The target is a bacterial thioredoxin domain-containing protein.

Target sequence: MGEAMIHEITDENFESEVMDAGTPCIIEFTSDWCVLCKDMVPAFEKVAEELGDKVKFCNVDTGKQRKLGITFAVGSLPYVVYVANGEMTPLFDELVSVDRLRERVQFMLDGGEVATTRPVNLAHLHR

Starting binder sequence: NLEDLEKKLIELLRKYARMFFRFMRYFSRKEKKAKGKSEKARKKLRRRRRRIFRLFQEKMIELQELLEKIKKKKRKRQ

Here is the predicted structure of the unmutated complex.
Amino acid sequence: MGEAMIHEITDENFESEVMDAGTPCIIEFTSDWCVLCKDMVPAFEKVAEELGDKVKFCNVDTGKQRKLGITFAVGSLPYVVYVANGEMTPLFDELVSVDRLRERVQFMLDGGEVATTRPVNLAHLHR
Amino acid sequence: NLEDLEKKLIELLRKYARMFFRFMRYFSRKEKKAKGKSEKARKKLRRRRRRIFRLFQEKMIELQELLEKIKKKKRKRQ
């Protein structure tokens, strides 16, 4: 049994590590100055231990990865996006419990659809 | 004037962000419908999706950079 792996994703490796992964990916967008992101780490690691053989768990440091932060319209942190077969589905733009994260990741793995017509929080564009 | 331009750029960025997620979903659904087709046909759809992703990325970066320049000019004038 291997240890759960959270993969670091960069502007340079996103296509190979995420789009070409051949498996679903879940991406948490974070930064070093994001206090709430530190509170999310245990939940993300726990679900990665449980579901990491079915979905690739990834992290993007928005302080360093400017292109990805802009492309995904990342505003508030932590921000979570699910990627499968090229579909990119925002899941959360706030801190969530381990149970809520687990439930949502499993829902997406089971082929669920998120009924939303707009990206999560774009308030950062007005700042 | 700078305030009107800033407003228009923010609106345009919001529109592109919404379109990005909608188009990625659209192409993913087309790829799912193509599962019974040849590998060549599926590969062509994946290549188109990647091209669209890169086009959105490039445009959004251009707009964000312009917005940042406008905001910087506004701060200097105040």
């Amino acid at each position: 049994m291997g240890e759960a792996m959270i993969h670091e994703i960069t502007d340079e490796n996103f296509e190979s590590e995420v789009m070409d992964a051949g498996t679903p990916c879940i991406i948490e967008f974070t930064s070093d100055w994001c206090v709430l992101c530190k509170d999310m780490v245990p939940a993300f690691e726990k679900v990665a231990e449980e579901l990491g053989d079915k979905v690739k768990f990834c992290n993007v440091d928005t302080g360093k990865q400017r292109k990805l932060g802009i492309t995904f319209a990342v505003g508030s942190l932590p921000y979570v996006v699910y990627v499968a077969n090229g579909e990119m589905t925002p899941l959360f733009d706030e801190l969530v419990s381990v149970d809520r994260l687990r439930e949502r990741v499993q829902f997406m793995l089971d082929g669920g659809e998120v009924a939303t017509t707009r990206p999560v929080n774009l308030a950062h564009l007005h700042r | 004037n700078l305030e009107d331009l800033e407003k228009k750029l923010i609106e345009l960025l919001r529109k592109y962000a919404r379109m990005f997620f909608r188009f990625m979903r659209y192409f993913s659904r087309k790829e799912k419908k193509a599962k019974g087709k040849s590998e060549k046909a599926r590969k062509k759809l994946r290549r188109r999706r990647r091209r669209i992703f890169r086009l959105f990325q490039e445009k959004m970066i251009e707009l964000q950079e312009l917005l940042e320049k406008i905001k910087k000019k506004k701060r200097k004038r105040q």

All structures and binding effects described here are computed predictions, not measurements.

The first variant carries Met60His, and predicted affinity falls sharply. In the starting design, the first parent, Met60 on helix 2 packs against target Ile70 and Thr71. Histidine stays against Thr71 and hydrogen-bonds to its backbone, but loses Ile70. A flexible, nonpolar side chain seems to suit this patch better than a polar ring.

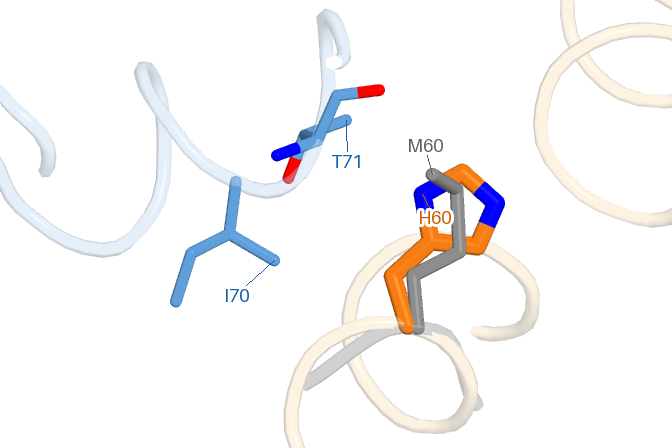
Met60His beside target Ile70 and Thr71, with the old side chain gray, the new one orange and target residues blue. In every panel, a dashed line is a polar contact in that particular model; the text follows the consensus of the predictions, so the two can differ.

With Gln57Phe, also on helix 2, predicted affinity falls steeply. Glutamine both packs against target Thr71 and hydrogen-bonds to it, whereas the variant cannot be placed reliably. Phenylalanine's side chain cannot make that bond and may be too bulky here.

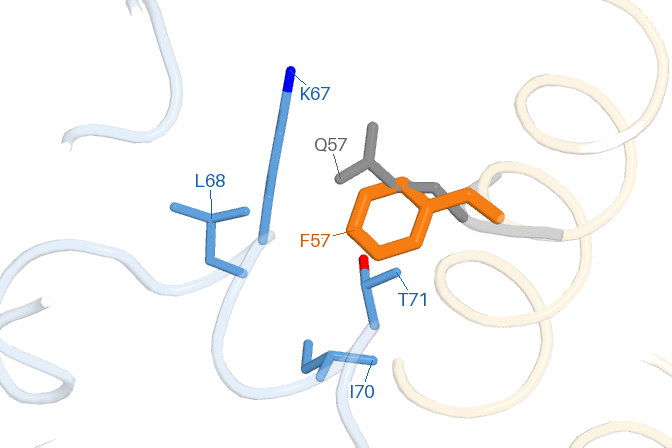
Gln57Phe laid onto the parent's pose, with target Lys67, Leu68, Ile70 and Thr71.

Ile10Leu/Glu31Leu changes two helix 1 positions, and predicted affinity falls. Ile10 rests against target Leu125 and His126, while Glu31 grazes target Asn85. Neither leucine holds a steady contact, and the binder shifts, trading contacts elsewhere. Either mutation could be responsible.

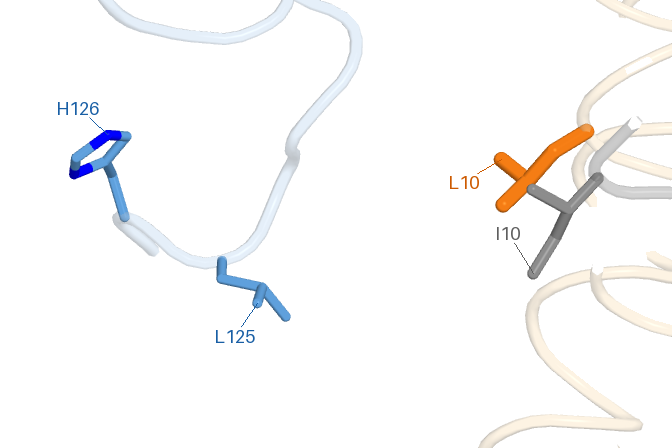
Ile10Leu near target Leu125 and His126.

Arg14Leu/Ile61Ser brings a large fall in predicted affinity. On helix 1, Arg14 lies against target Leu122 and Leu125 and hydrogen-bonds to His126; on helix 2, Ile61 packs against target Lys67 and Ile70. The variant has no dependable pose, perhaps because both helices lose support at once.

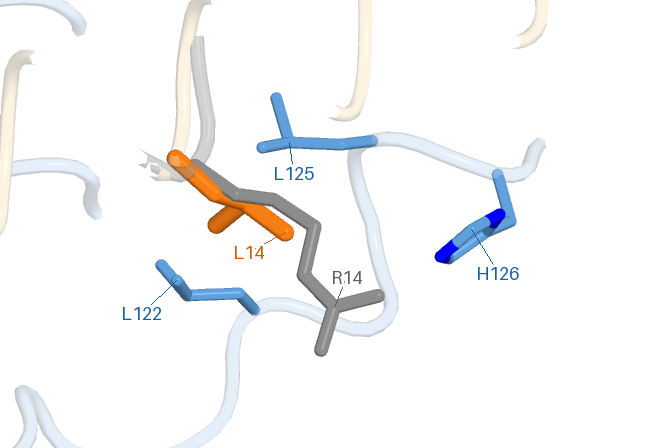
Arg14Leu laid onto the parent's pose, with target Leu122, Leu125 and His126.

Ile10Gln/Leu67Phe leaves predicted affinity about the same. Gln10 only brushes target Ala73 and Gly75, and binder position 67 has no steady contact before or after. The pose shifts: helix 1 gives up packing with target Leu122 and Leu125, while binder Ser28 and Phe56 gain packing on target Asn85 and Thr71. Those leucine contacts thus appear replaceable. The parent is kept.

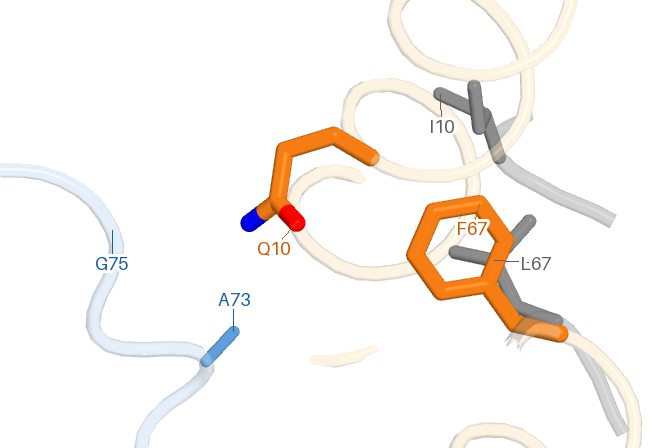
Ile10Gln/Leu67Phe with target Ala73 and Gly75, the parent laid onto the new pose.

For Arg49Asn/Arg50Thr, on helix 2, predicted affinity falls far below the parent's. Arg49 touches target Gly86, while Arg50 packs against target Met19 and forms a salt bridge with Asp20. The variant's placement is uncertain, but losing both reach and positive charge near an acidic residue is a plausible cause.

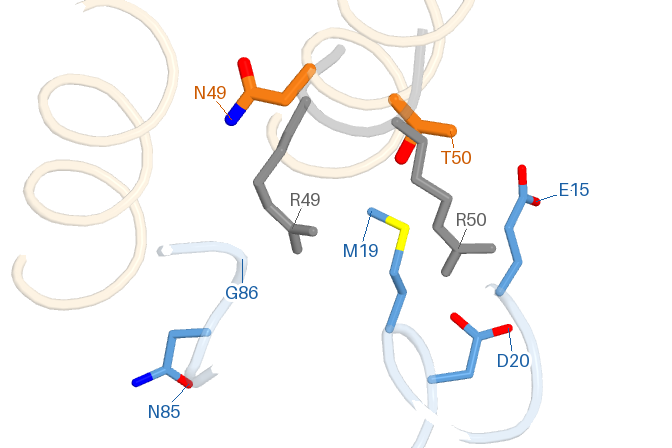
Arg49Asn/Arg50Thr laid onto the parent's pose, with target Glu15, Met19, Asp20, Asn85 and Gly86.

With Arg46Lys/Glu65Asp, predicted affinity rises. Both helix 2 mutations preserve charge. Position 46 has no stable target contact in either form, and Asp65 keeps the salt bridge that Glu65 makes with target Arg66, so the contacts do not explain the gain. This variant becomes the parent.

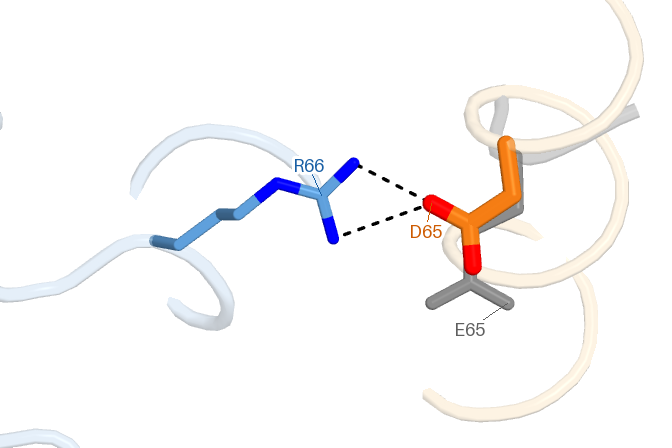
Glu65Asp beside target Arg66.

Ser28Leu/Arg50Asn makes predicted affinity fall sharply. Ser28, on helix 1, hydrogen-bonds to the backbone of target Asn85 and touches Glu87; leucine, lacking a hydroxyl, rests on target Gly86 instead. Asn50 touches target Glu15 in place of arginine's salt bridge to Asp20. Binder Arg49 picks up that bridge, apparently without making up for the losses.

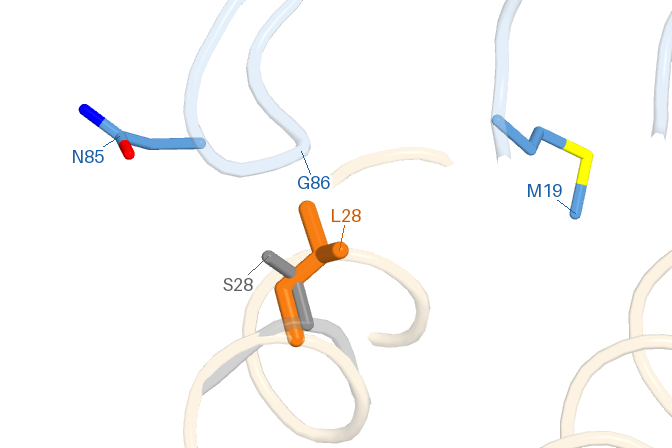
Ser28Leu with target Met19, Asn85 and Gly86, the parent laid onto the new pose.

Next comes Asp65Ser/Lys71Asn, for which predicted affinity falls steeply. Neither new helix 2 residue holds on to the target. Since Lys71 only grazes target Arg127, the loss of Asp65's salt bridge to target Arg66 is the likelier cause, though the pair does not isolate it.

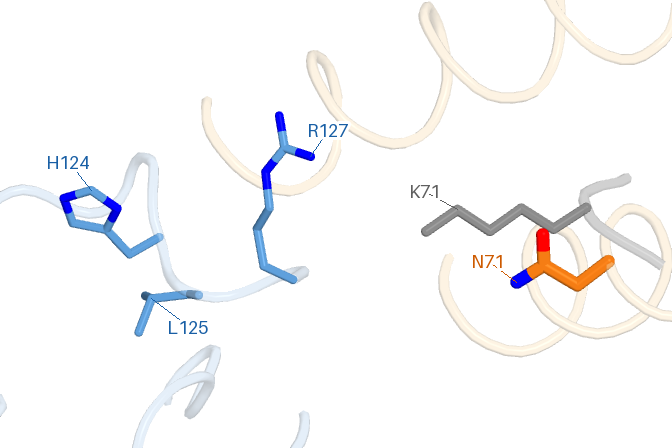
Lys71Asn near target His124, Leu125 and Arg127.

Arg25His/Gln64Leu produces a large fall in predicted affinity. Arg25, on helix 1, forms a salt bridge with target Glu87, whereas histidine lies against target Met19 and Gly86 in a different binding pose. Leu64 touches target Ile70 as glutamine does, which suggests that the lost charge pair may matter more.

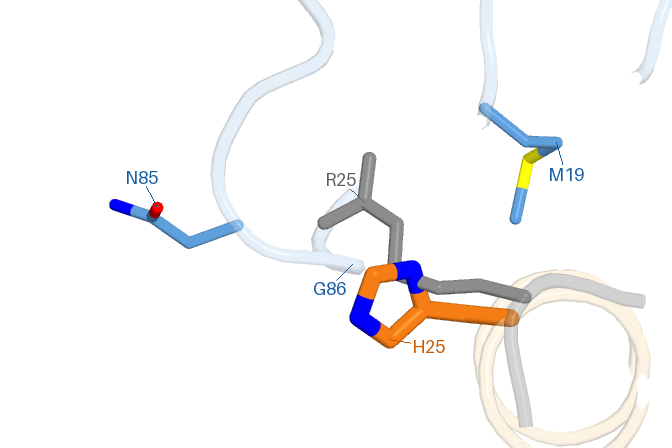
Arg25His with target Met19, Asn85 and Gly86, the parent laid onto the new pose.

With Arg25Lys/Gln57Glu, predicted affinity falls a long way. The parent's residues engage target Glu87 and Thr71, respectively, but no reliable pose emerges for the variant. Similar-looking residues need not be interchangeable: lysine has less reach than arginine, and glutamate replaces an amide that can donate hydrogen bonds with a negative charge. Either difference could matter.

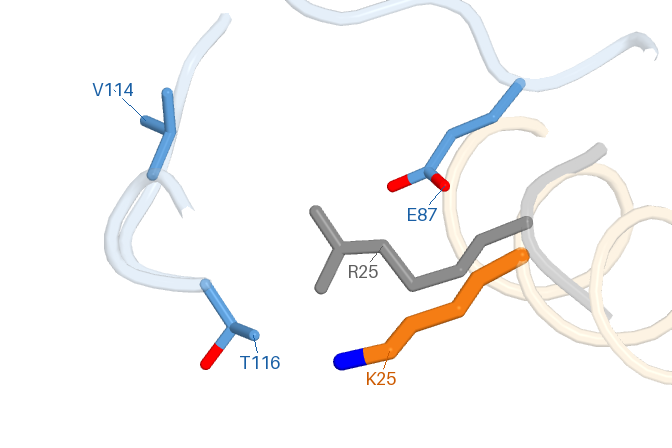
Arg25Lys laid onto the parent's pose, with target Glu87, Val114 and Thr116.

Met60Thr/Ile61Trp alters two neighbors on helix 2, and predicted affinity falls sharply. In the parent they cover target Lys67, Ile70 and Thr71; the variant cannot be positioned with confidence. Threonine may be too short for this surface, or tryptophan too large.

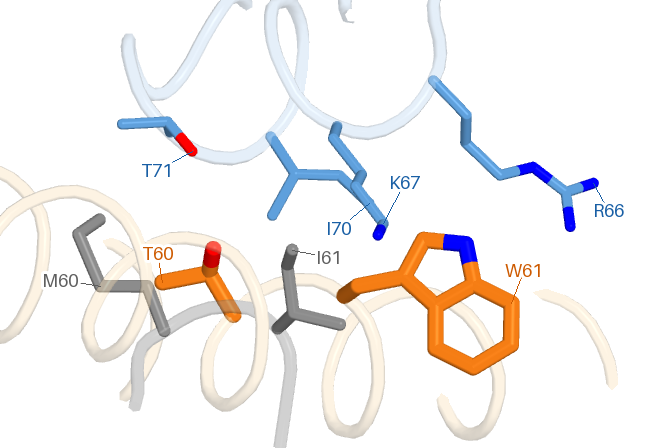
Met60Thr/Ile61Trp with target Arg66, Lys67, Ile70 and Thr71.

For Arg50Gln/Glu68Asp, both on helix 2, predicted affinity holds roughly steady. Gln50 replaces the salt bridge to target Asp20 with a hydrogen bond, and Asp68 keeps the bridge to target Arg66. Position 50 therefore seems not to require a charge. Neither mutation is carried forward.

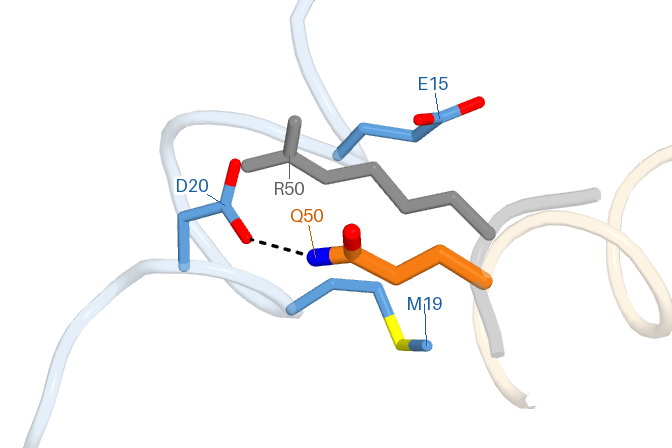
Arg50Gln beside target Glu15, Met19 and Asp20.

Arg25Asn/Glu68Gly gives a steep fall in predicted affinity. Asn25 still touches target Glu87 and adds a hydrogen bond to the backbone of target Met88, but the salt bridges from position 25 to Glu87 and from position 68 to target Arg66 both disappear. Either loss could contribute, as could glycine's tendency to loosen a helix.

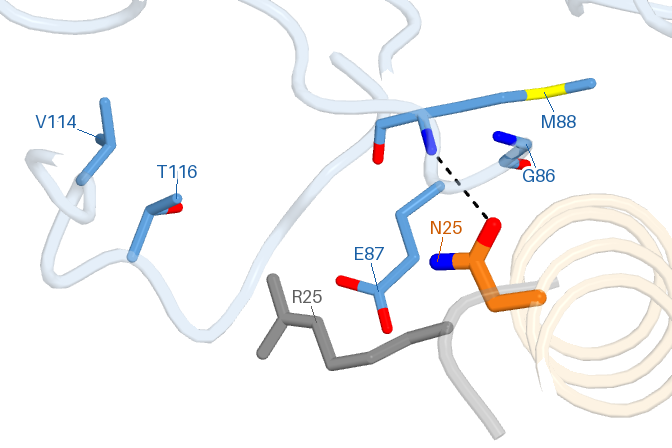
Arg25Asn with target Gly86, Glu87, Met88, Val114 and Thr116.

With Ala17Arg, on helix 1, predicted affinity rises. Alanine touches target Leu122, whereas arginine hydrogen-bonds to the backbone of target Ile70 and Thr71 and packs against Ala73. Its long reach and several donor groups probably suit these backbone carbonyls. The binder shifts, giving up some packing on target Leu122, Leu125 and Met88. Binder Met24 now meets target Met19 and binder Lys32 bonds to target Asn85, although binder Glu31 approaches the like-charged target Asp20. This variant becomes the parent.

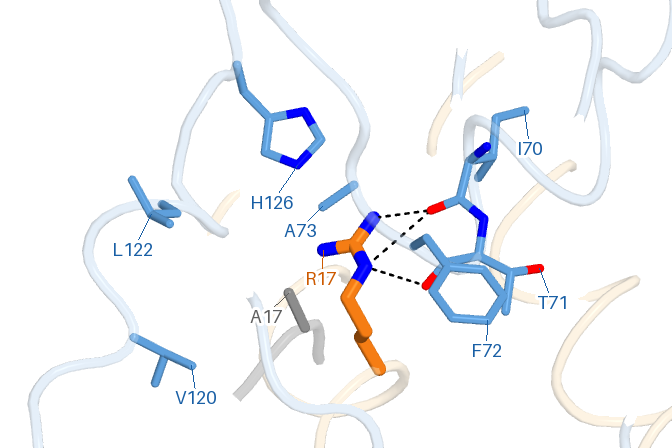
Ala17Arg with target Ile70, Thr71, Phe72, Ala73 and Leu122.

Lys71Arg leaves predicted affinity essentially unchanged. In the parent's shifted pose this helix 2 lysine has no lasting target contact, and arginine finds none either. The lysine stays.

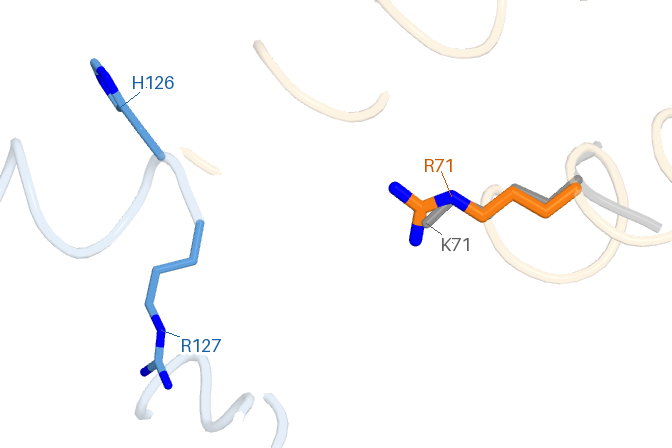
Lys71Arg near target His126 and Arg127.

Met24Asn causes predicted affinity to fall sharply. Methionine extends from helix 1 to pack against target Met19, while the shorter, polar asparagine merely skims target Gly86. A salt bridge between binder Arg49 and target Glu15 also goes. This single mutation suggests that nonpolar packing at position 24 supports the surrounding interface.

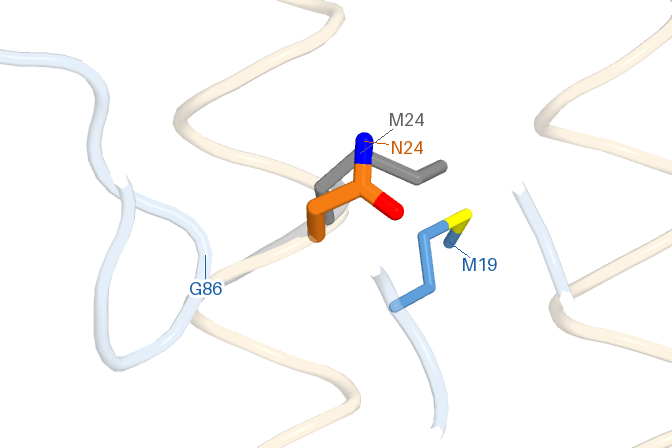
Met24Asn beside target Met19 and Gly86.

Phe21Trp/Phe53Tyr changes one aromatic residue on each helix, and predicted affinity rises. Trp21 keeps the contacts with target Phe72 and Met88 and adds Gly86. Tyr53 lies against target Phe14 and Glu15 just as phenylalanine does, and binder Ile61 regains packing on target Ile70. Tryptophan's broader ring may fill its site better, but neither mutation is tested alone. Both are carried into the new parent.

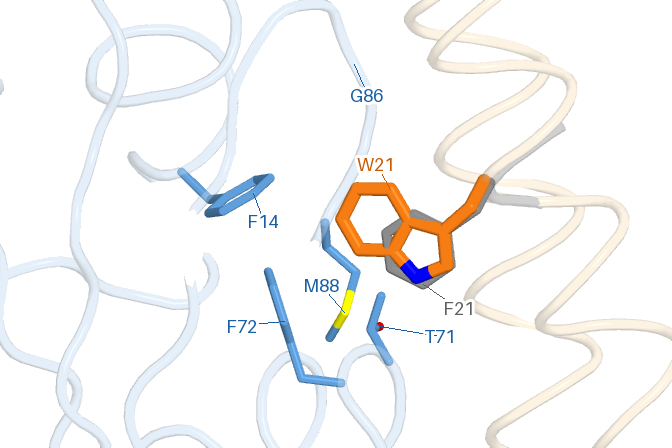
Phe21Trp with target Phe14, Thr71, Phe72, Gly86 and Met88.

With Asn1Ser/Glu68Asp, predicted affinity stays about level. Position 1, in the binder's opening loop, has no steady target contact with either side chain, and the shorter acid at position 68 still reaches target Arg66. The parent is retained.

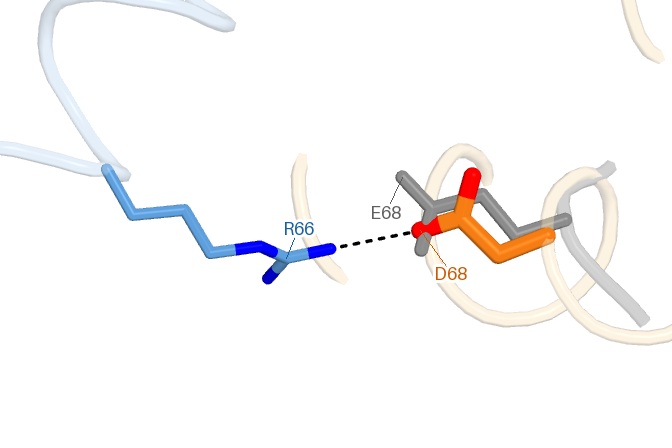
Glu68Asp beside target Arg66.

The best design overall carries Ala17Arg/Phe21Trp/Arg46Lys/Phe53Tyr/Glu65Asp. Its predicted affinity is far above that of the starting design, and its interface is modelled with confidence.

Final binder sequence: NLEDLEKKLIELLRKYRRMFWRFMRYFSRKEKKAKGKSEKARKKLKRRRRRIYRLFQEKMIELQDLLEKIKKKKRKRQ

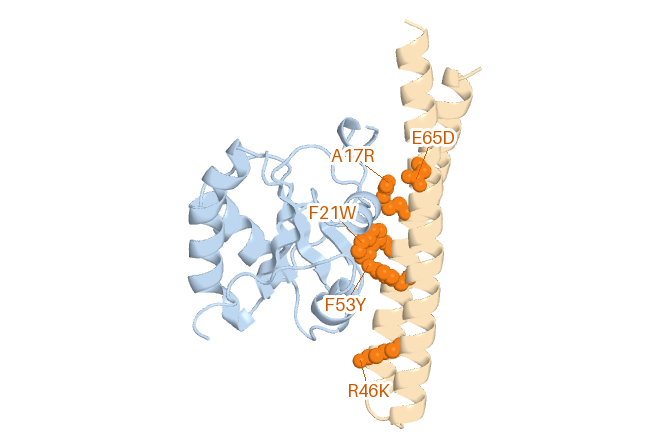
The whole final complex, with the target pale blue, the binder pale orange and side chains that differ from the start as orange spheres.

The predictions favor a binder that surrounds target Ile70 and Thr71 with both hydrogen bonds and packing. On the binder, that means a long donor such as Arg17, an amide at Gln57, and nonpolar Met60 and Ile61, with Gln64 alongside. They also favor aromatic residues at binder positions 21 and 53, facing target Phe72 and Met88 and target Phe14, respectively, and methionine at position 24 against target Met19.

Around this core, the favored design sets binder acids at positions 65 and 68 against target Arg66, with either length tolerated at 68. Binder Arg49 pairs with target Glu15 and Asp20, and binder Ser28 and Lys32 hydrogen-bond to target Asn85. Contacts with the target's C-terminal stretch appear dispensable.

The predictions argue most directly against phenylalanine at binder position 57, histidine at 60 and asparagine at 24. Paired mutations also warn, less conclusively, against replacing Arg25 in the earlier pose, removing the hydroxyl at 28, greatly changing the size of Ile61, or stripping the charge from positions 14, 49, 65 or 68.